# Designing a nanobody against a copper(I)-binding protein

The target was a copper(I)-binding protein from Pseudomonadaceae.

Target sequence: MPIRPLTLAALLACALPVFAHDYKVGDLQIDHPWSRELPPNAPAGAAYFTLHNGAAQADRLLGASTPRAEHSELHNHVHRDGLMKMEEVPSVEVPAQGEVRFQPGGLHVMLFGLKQPLKAGEHFPLTLEFEKAGKVEVQVQVESAEARVPTGHGEHEGHAGGHGHGQH

Starting nanobody, numbered sequentially along the chain: EVQLVESGGGLVQAGGSLGLSCSASGLTISTRIMGWYRQAPGKQREFVARIYTSGGTKYADTVKGRFTISRDNAKNTVYLQMNSLKPEDTAVYYCSSIDPYGEGYWGQGTLVTVSS

Modelled complex:
Amino acid sequence: MPIRPLTLAALLACALPVFAHDYKVGDLQIDHPWSRELPPNAPAGAAYFTLHNGAAQADRLLGASTPRAEHSELHNHVHRDGLMKMEEVPSVEVPAQGEVRFQPGGLHVMLFGLKQPLKAGEHFPLTLEFEKAGKVEVQVQVESAEARVPTGHGEHEGHAGGHGHGQH
Amino acid sequence: EVQLVESGGGLVQAGGSLGLSCSASGLTISTRIMGWYRQAPGKQREFVARIYTSGGTKYADTVKGRFTISRDNAKNTVYLQMNSLKPEDTAVYYCSSIDPYGEGYWGQGTLVTVSS
């Protein structure tokens, strides 16, 4: 069955716009909020980012909201019954002096009931609510489905297939 | 090709019960969040129920206590048991597979009519 295998990994010289998007509230920093472009009728999407906590005390992400979606939840992938399964988590701890990475195959903000398609090049607001730091609004960059390379430490959560290079 | 095919819709008296099913082909539901939505005439599609891969469930407030979502992973089928039906439950009911990476799908819908 000859499927077109490829899509391509064609973009070696992806000089994507460099977005030094840091959002700060107190000692908490949110880096590189992004989402993947999706087919127009997709029932759901996701947002990703990296959280850095420079404080001496842990904080906790309690939830997220955006006018772009009917409902948002925090989700992670877990191993259960021999399978990797996506499950809602009620909150995500951000350790003191630590980092938490939201990335495909790991933690993410699930966006249910998208009100408009997610098209590459767009931005949309996402409000994150932290237990200690309060609410912060970020702009989520919608990226091409194939161009985004995560920054920071995401390898532990994505080892099983996060990079997807060249395996049959 | 992925298909979600709903069945079980029909006409039922208020206070009655109806069971819907959604058979999936071309995808495996055990790794997906599955849901039911409905669209009444002249209204936007609205959330009814969702079942997560863990087996956890969520419901719209308007159906809590009356509707139950469930799944049978071996049969690749999702169900919606609807009890104590009301005329405002009249709608086309859609099954969905939910995926944040663009692999989500909608079924074709099945009509439920609740008569007074």
């Amino acid at each position: 069955m000859p499927i077109r295998p490829l899509t391509l990994a064609a973009l070696l010289a992806c000089a994507l716009p460099v977005f030094a998007h840091d959002y700060k509230v107190g000692d908490l920093q949110i880096d590189h909020p992004w989402s993947r472009e999706l087919p127009p009728n997709a029932p759901a999407g996701a947002a990703y980012f990296t959280l850095h906590n420079g404080a001496a005390q842990a904080d906790r992400l309690l939830g997220a909201s955006t006018p772009r979606a009917e409902h948002s939840e925090l989700h992670n992938h877990v191993h259960r019954d021999g399978l990797m399964k996506m499950e809602e988590v009620p909150s995500v701890e951000v350790p003191a002096q630590g980092e938490v990475r939201f990335q495909p195959g790991g933690l993410h903000v699930m966006l249910f009931g998208l009100k408009q398609p997610l098209k590459a090049g767009e931005h949309f607001p996402l409000t994150l609510e932290f237990e200690k730091a309060g609410k912060v609004e970020v702009q989520v960059q919608v990226e091409s489905a194939e161009a985004r390379v995560p920054t920071g430490h995401g390898e532990h959560e994505g080892h099983a297939g996060g990079h997807g290079h060249g395996q049959h | 090709e992925v298909q979600l095919v709903e069945s079980g819709g029909g006409l039922v008296q208020a206070g009655g019960s109806l069971g819907l099913s959604c058979s999936a082909s071309g995808l495996t539901i055990s790794t997906r969040i599955m849901g039911w939505y409905r669209q009444a005439p002249g209204k936007q599609r609205e959330f009814v129920a969702r079942i997560y891969t863990s087996g956890g469930t969520k419901y719209a407030d308007t159906v809590k206590g009356r509707f139950t979502i469930s799944r049978d992973n071996a049969k690749n089928t999702v169900y919606l048991q609807m009890n104590s039906l009301k005329p405002e439950d009249t709608a086309v009911y859609y099954c969905s597979s939910i995926d944040p990476y663009g692999e989500g799908y909608w079924g074709q819908g099945t009509l439920v009519t609740v008569s007074s």

All structures and binding outcomes here are computed predictions, and none was tested experimentally.

## Design 1: Tyr105Ala

With Tyr105Ala included, the nanobody was predicted to outbind the starting sequence, and it became the reference. This CDR3 position only grazed the target's Pro43, whether it held tyrosine or alanine. The gains came elsewhere: the binder's Phe47 settled against target Glu70, and its Tyr101 formed a hydrogen bond with target His77. Removing a bulky ring that contributed little may have let the nanobody seat better.

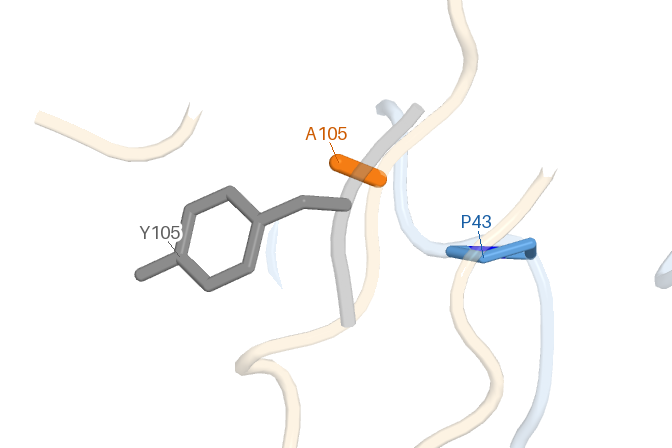
Tyr105Ala beside target Pro43, with the old side chain in gray, the new one in orange and target residues in blue. Dashes in these pictures mark polar contacts in a single prediction; the text goes by what most predictions agree on, which may be fewer bonds.

## Design 2: Ile33Leu

According to the model, Ile33Leu likely had no effect on binding, so the reference stayed. In CDR1, isoleucine rested on the target's Phe112, while leucine also reached His75 and Met86. The binder's Phe47 left target Glu70, however, which may have offset the broader contact.

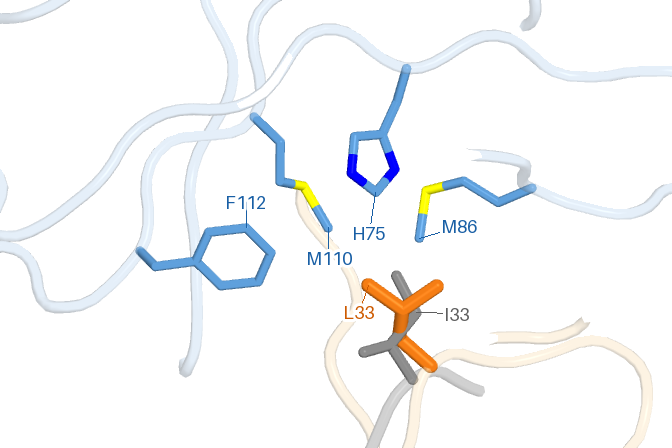
Ile33Leu with target His75, Met86, Met110 and Phe112.

## Design 3: Pro100Gly

The Pro100Gly design was predicted to bind more weakly than the reference. This CDR3 proline nestled against the target's Met86 and Met110, whereas glycine merely skimmed the nearby surface. Next door, the binder's Tyr101 lost its hold on target His77 and its hydrogen bond to the Gly105 backbone. Proline restricts a backbone and glycine frees it, so the loop probably lost shape as well as nonpolar contact.

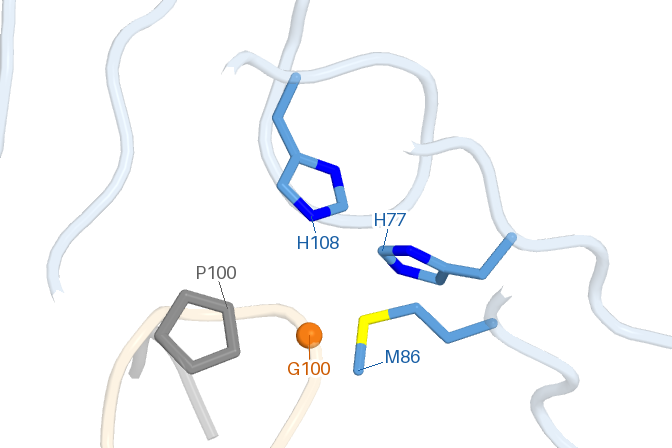
Pro100Gly with target His77, Met86 and His108, the old binder laid onto the new pose.

## Design 4: Pro100Ile

As a result of Pro100Ile, predicted affinity fell sharply. Isoleucine kept contact with the target's Met86 but traded Met110 for His77. The binder's Tyr101 again lost its links to target His77 and Gly105, suggesting that a hydrophobic side chain alone could not do the job of the proline ring.

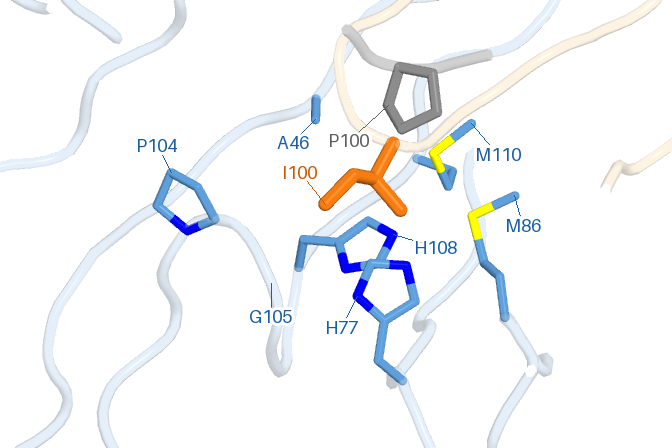
Pro100Ile with target residues including His77, Met86, Gly105 and Met110.

## Design 5: Pro100Leu

Carrying Pro100Leu, the binder was expected to fall far short of the reference. Leucine also lay against the target's His77 and Met86 and gave up Met110, while the binder's Tyr101 came away from target His77 and Pro104. A new salt bridge between binder Glu103 and target Arg36 did not make up the difference. Moving the side chain's branch point had evidently solved nothing.

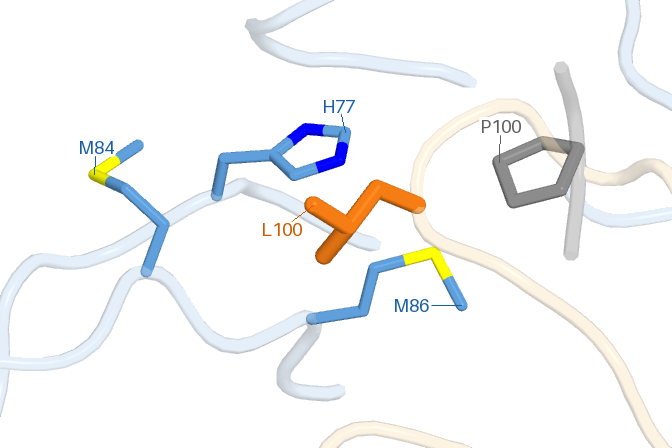
Pro100Leu with target His77, Met84 and Met86, the old binder laid onto the new pose.

## Design 6: Asp99Asn

The model indicated that Asp99Asn likely diminished binding. This CDR3 aspartate hardly met the target, just brushing Ala44. The neutral asparagine leaned on target Met86, while the binder's Phe47 lost target Glu70. These contacts do not clearly explain the decline, though the aspartate may have helped organize the loop.

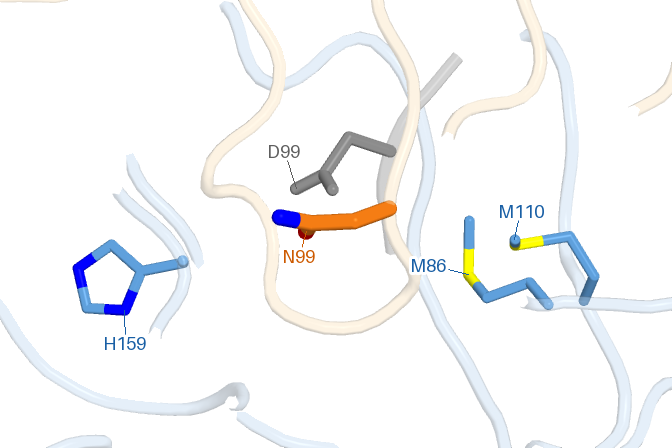
Asp99Asn with target Met86, Met110 and His159.

## Design 7: Pro100Phe

The Pro100Phe design bound far more weakly than the reference in the prediction. The pose shifted, with the aromatic ring lying against the target's His77, Met84 and Gly105 instead of Met86 and Met110. Every replacement for Pro100 had now separated binder Tyr101 from target His77, and the larger ones fared worst. The likeliest reading is that proline both shaped the loop and fitted a tight space.

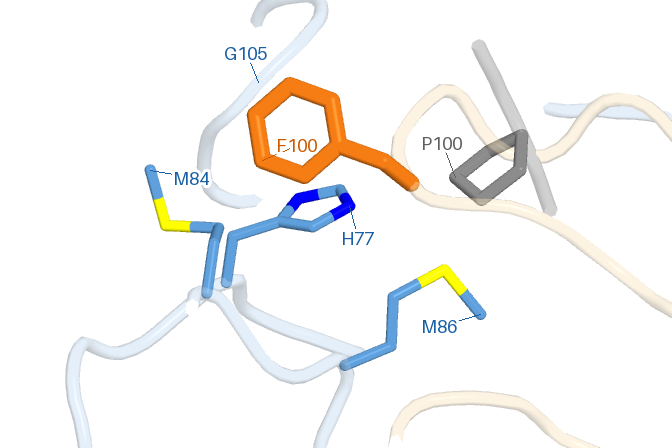
Pro100Phe with target His77, Met84, Met86 and Gly105, the old binder laid onto the new pose.

## Design 8: Tyr52Asn

Tyr52Asn cost the binder predicted affinity. In CDR2, the tyrosine hydrogen-bonded to the target's Glu73 and lay against both that residue and His75. Asparagine made no lasting contact with the target. It can donate hydrogen bonds too, but was probably too short to deliver one here, and it lacks the ring's broad surface.

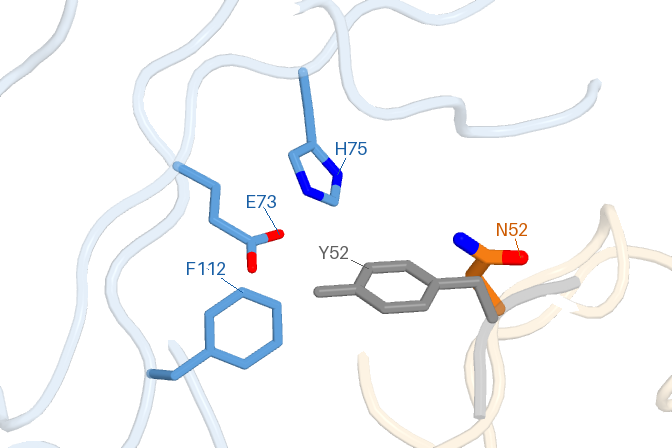
Tyr52Asn with target Glu73, His75 and Phe112.

## Design 9: Arg50Tyr

With Arg50Tyr in place, the binder was predicted to underperform the reference. This CDR2 arginine rested on the target's Phe112 and formed a salt bridge, here with Glu70, although the starting model had paired it with Glu73. Tyrosine kept Phe112 and added His71. Its ring apparently could not compensate for the lost polar pairing on this acidic stretch of the target.

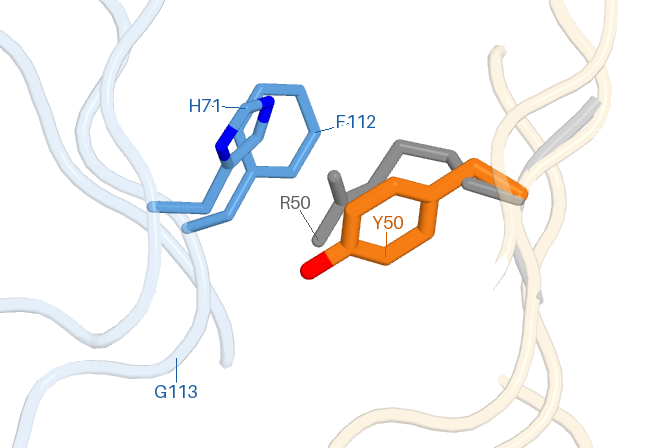
Arg50Tyr with target His71, Phe112 and Gly113, the old binder laid onto the new pose.

## Design 10: Lys58Leu

Going by the model, Lys58Leu likely weakened binding. The CDR2 lysine formed salt bridges with the target's Glu73 and Glu88, while leucine made only glancing contact with His71 and Glu73. A shorter, nonpolar side chain has little to offer carboxylates, which plausibly explains the loss.

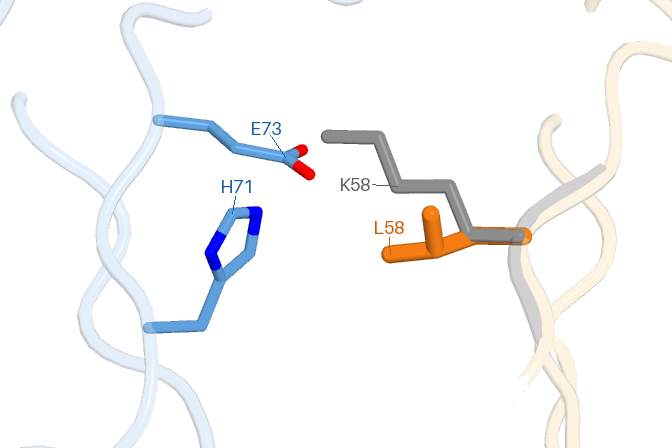
Lys58Leu with target His71 and Glu73, the old binder laid onto the new pose.

## Design 11: Gly104Ile

The Gly104Ile design was predicted to bind far more weakly than the reference. The CDR3 glycine only lightly touched the target's Pro43, and with isoleucine there the model could not place the nanobody reliably. The cause is therefore uncertain. A branched side chain may have lacked room, or the loop may have needed a backbone geometry that favors glycine.

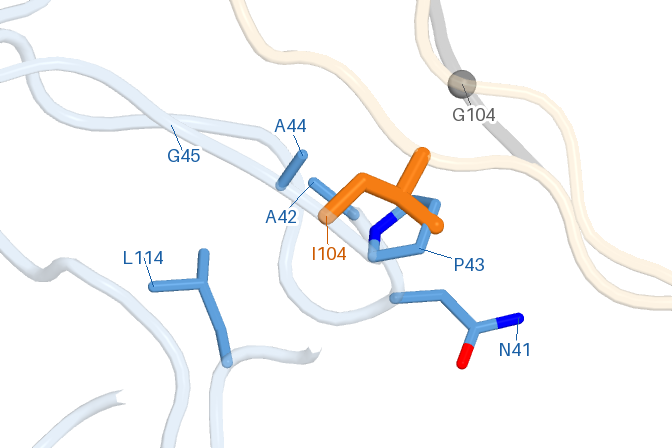
Gly104Ile laid onto the earlier design's pose, with target residues including Asn41, Ala42, Pro43 and Ala44.

## Design 12: Ile33Phe

With the change Ile33Phe, computed affinity was lost. Phenylalanine retained the contact that isoleucine made with the target's Phe112 and spread onto His75, Met86 and Glu87. The binder's Phe47 came off target Glu70, but that also happened with leucine at no net cost, so the contacts leave the decline largely unexplained.

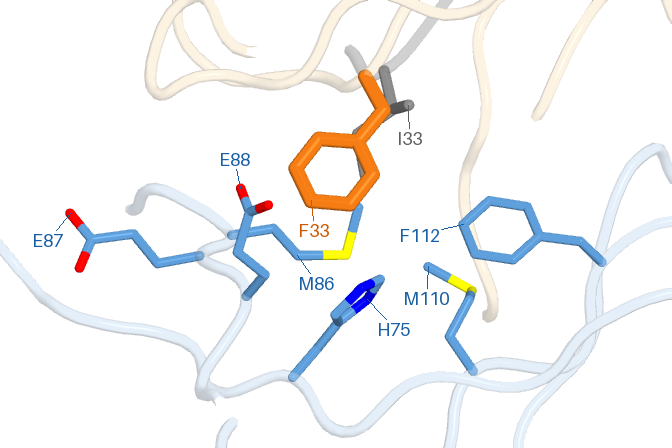
Ile33Phe with target residues including His75, Met86, Glu87 and Phe112.

## Design 13: Ile98Asp

Once Ile98Asp was included, the binder was expected to outbind the reference, and it took over that role with Tyr105Ala retained. In CDR3, isoleucine had sat against the target's Met110 and Phe112. Aspartate kept Phe112 and exchanged Met110 for Ala44.

Elsewhere, binder Ile33 reached target Met86, and the framework gained hydrogen bonds: Tyr37 to the backbone of target Gly113, and Trp106 to target Asn41, backbone to backbone. The aspartate formed no salt bridge with the target, so the benefit may have come from a reseating that brought the framework closer.

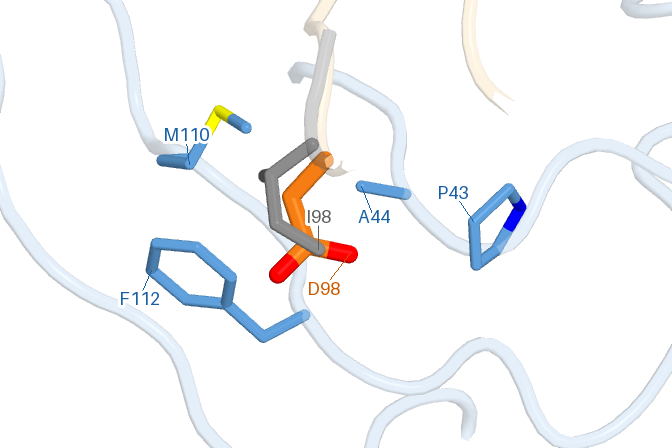
Ile98Asp with target Pro43, Ala44, Met110 and Phe112.

## Design 14: Gly102Ser

In the model's view, Gly102Ser likely reduced binding. This CDR3 glycine skirted the target's Leu38, Pro39 and Ala42, and serine pressed against Pro39. Binder Pro100 gained target Gly45 and Ala46 but lost His108, while binder Tyr37 left target Glu70. Even a small side chain seemed to reposition the loop, although the mixed gains and losses point to no single cause.

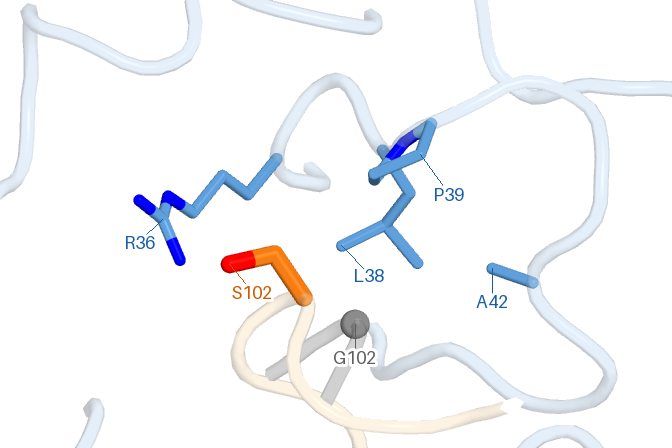
Gly102Ser with target Arg36, Leu38, Pro39 and Ala42.

## Design 15: Glu103Gln

The Glu103Gln design was predicted to bind about as strongly as the reference, which was kept. Neither side chain held a stable contact with the target, so the charge at this CDR3 position appeared to matter little.

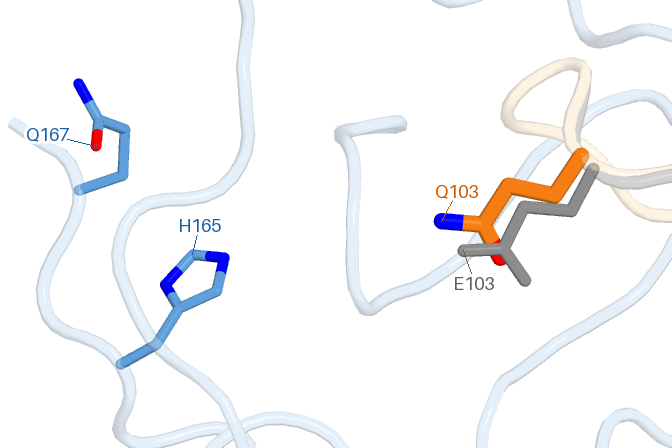
Glu103Gln with target His165 and Gln167.

## Design 16: Arg50Gln

With Arg50Gln, predicted affinity was essentially neither gained nor lost, and the mutation was not carried forward. Glutamine gave up the salt bridge to the target's Glu73 but stayed on Phe112 and hydrogen-bonded to His71. The binder's Phe47 also gained contact with target His71 and a backbone hydrogen bond to Glu70. A positive charge thus seemed dispensable when a long, flexible side chain found another polar partner.

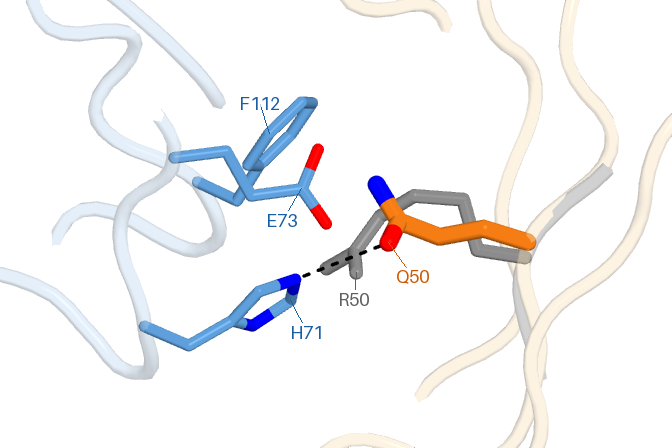
Arg50Gln with target His71, Glu73 and Phe112.

## Design 17: Ile33Phe with Asp98 present

With Ile33Phe added to the Asp98 background, the binder was expected to track the reference closely, and the reference stayed. Phenylalanine kept isoleucine's contacts with the target's Met86 and Phe112 and added His75 and Met110, while binder Tyr101 lost its packing against target His77. The same mutation had been harmful in Design 12. Replacing Ile98, which used to touch Met110, may have made room for the ring.

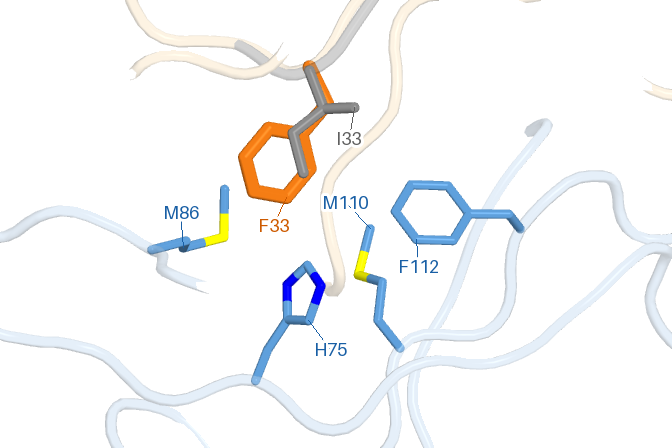
Ile33Phe with target His75, Met86, Met110 and Phe112.

## Design 18: Arg50Ser

The model suggested that Arg50Ser greatly diminished binding. Serine lost the salt bridge to the target's Glu73 and the contact with Phe112, leaving it with no consistent partner. Binder Pro100 also slipped off target His108. Taken with the tyrosine and glutamine designs, this suggested that position 50 needed both the length to reach Phe112 and a polar interaction at its tip.

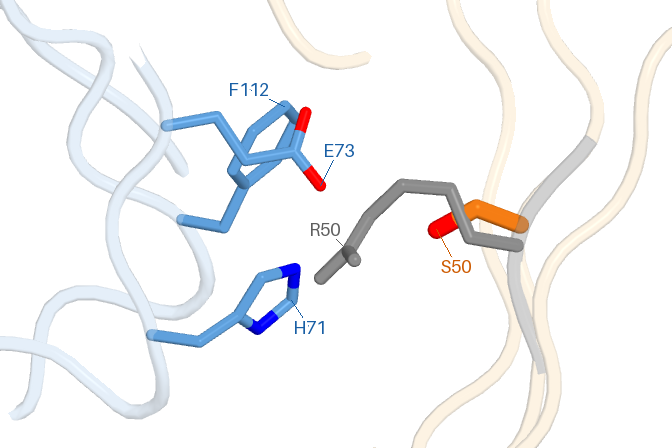
Arg50Ser with target His71, Glu73 and Phe112.

## What the predictions favor

The best design was Design 13, combining Tyr105Ala and Ile98Asp. It was predicted to bind far better than the starting nanobody, with a confidently modelled interface.

Final sequence: EVQLVESGGGLVQAGGSLGLSCSASGLTISTRIMGWYRQAPGKQREFVARIYTSGGTKYADTVKGRFTISRDNAKNTVYLQMNSLKPEDTAVYYCSSDDPYGEGAWGQGTLVTVSS

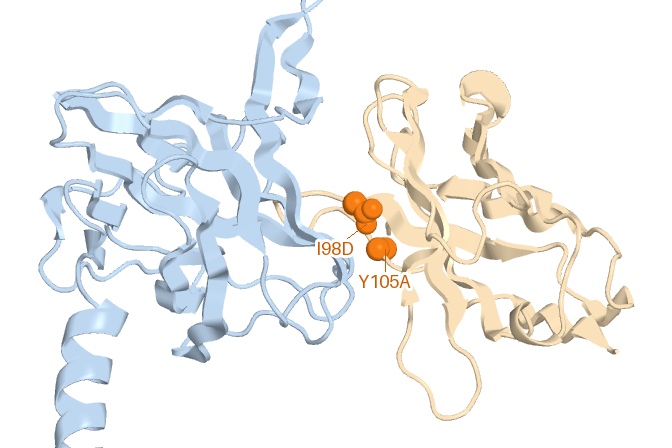
The final complex, with the target in pale blue, the binder in pale orange and the side chains that differ from the start as orange spheres.

Against the target's acidic strand surface, the predictions favored long polar side chains in CDR2: Lys58 pairing with target Glu73 and Glu88, Tyr52 hydrogen-bonding to Glu73, and arginine or glutamine at position 50 also covering target Phe112. Beside these, binder Ile33 suited the target's nonpolar Met86 and Phe112, and other hydrophobic residues there brought no gain.

In CDR3, they favored a rigid, compact Pro100 against target Met86, His108 and Met110, with binder Tyr101 held on target His77, Pro104 and Gly105. Near the target's Pro43 and Ala44, small residues did best: Asp98, Gly104 and Ala105. In that arrangement, the framework's Tyr37 and Trp106 reached the target backbone at Gly113 and Asn41.

The changes to avoid, by these predictions, were replacing Pro100, adding side chains at Gly102 or Gly104, swapping Asp99 for asparagine, and putting short or largely nonpolar residues in place of the CDR2 side chains that meet the target's glutamates.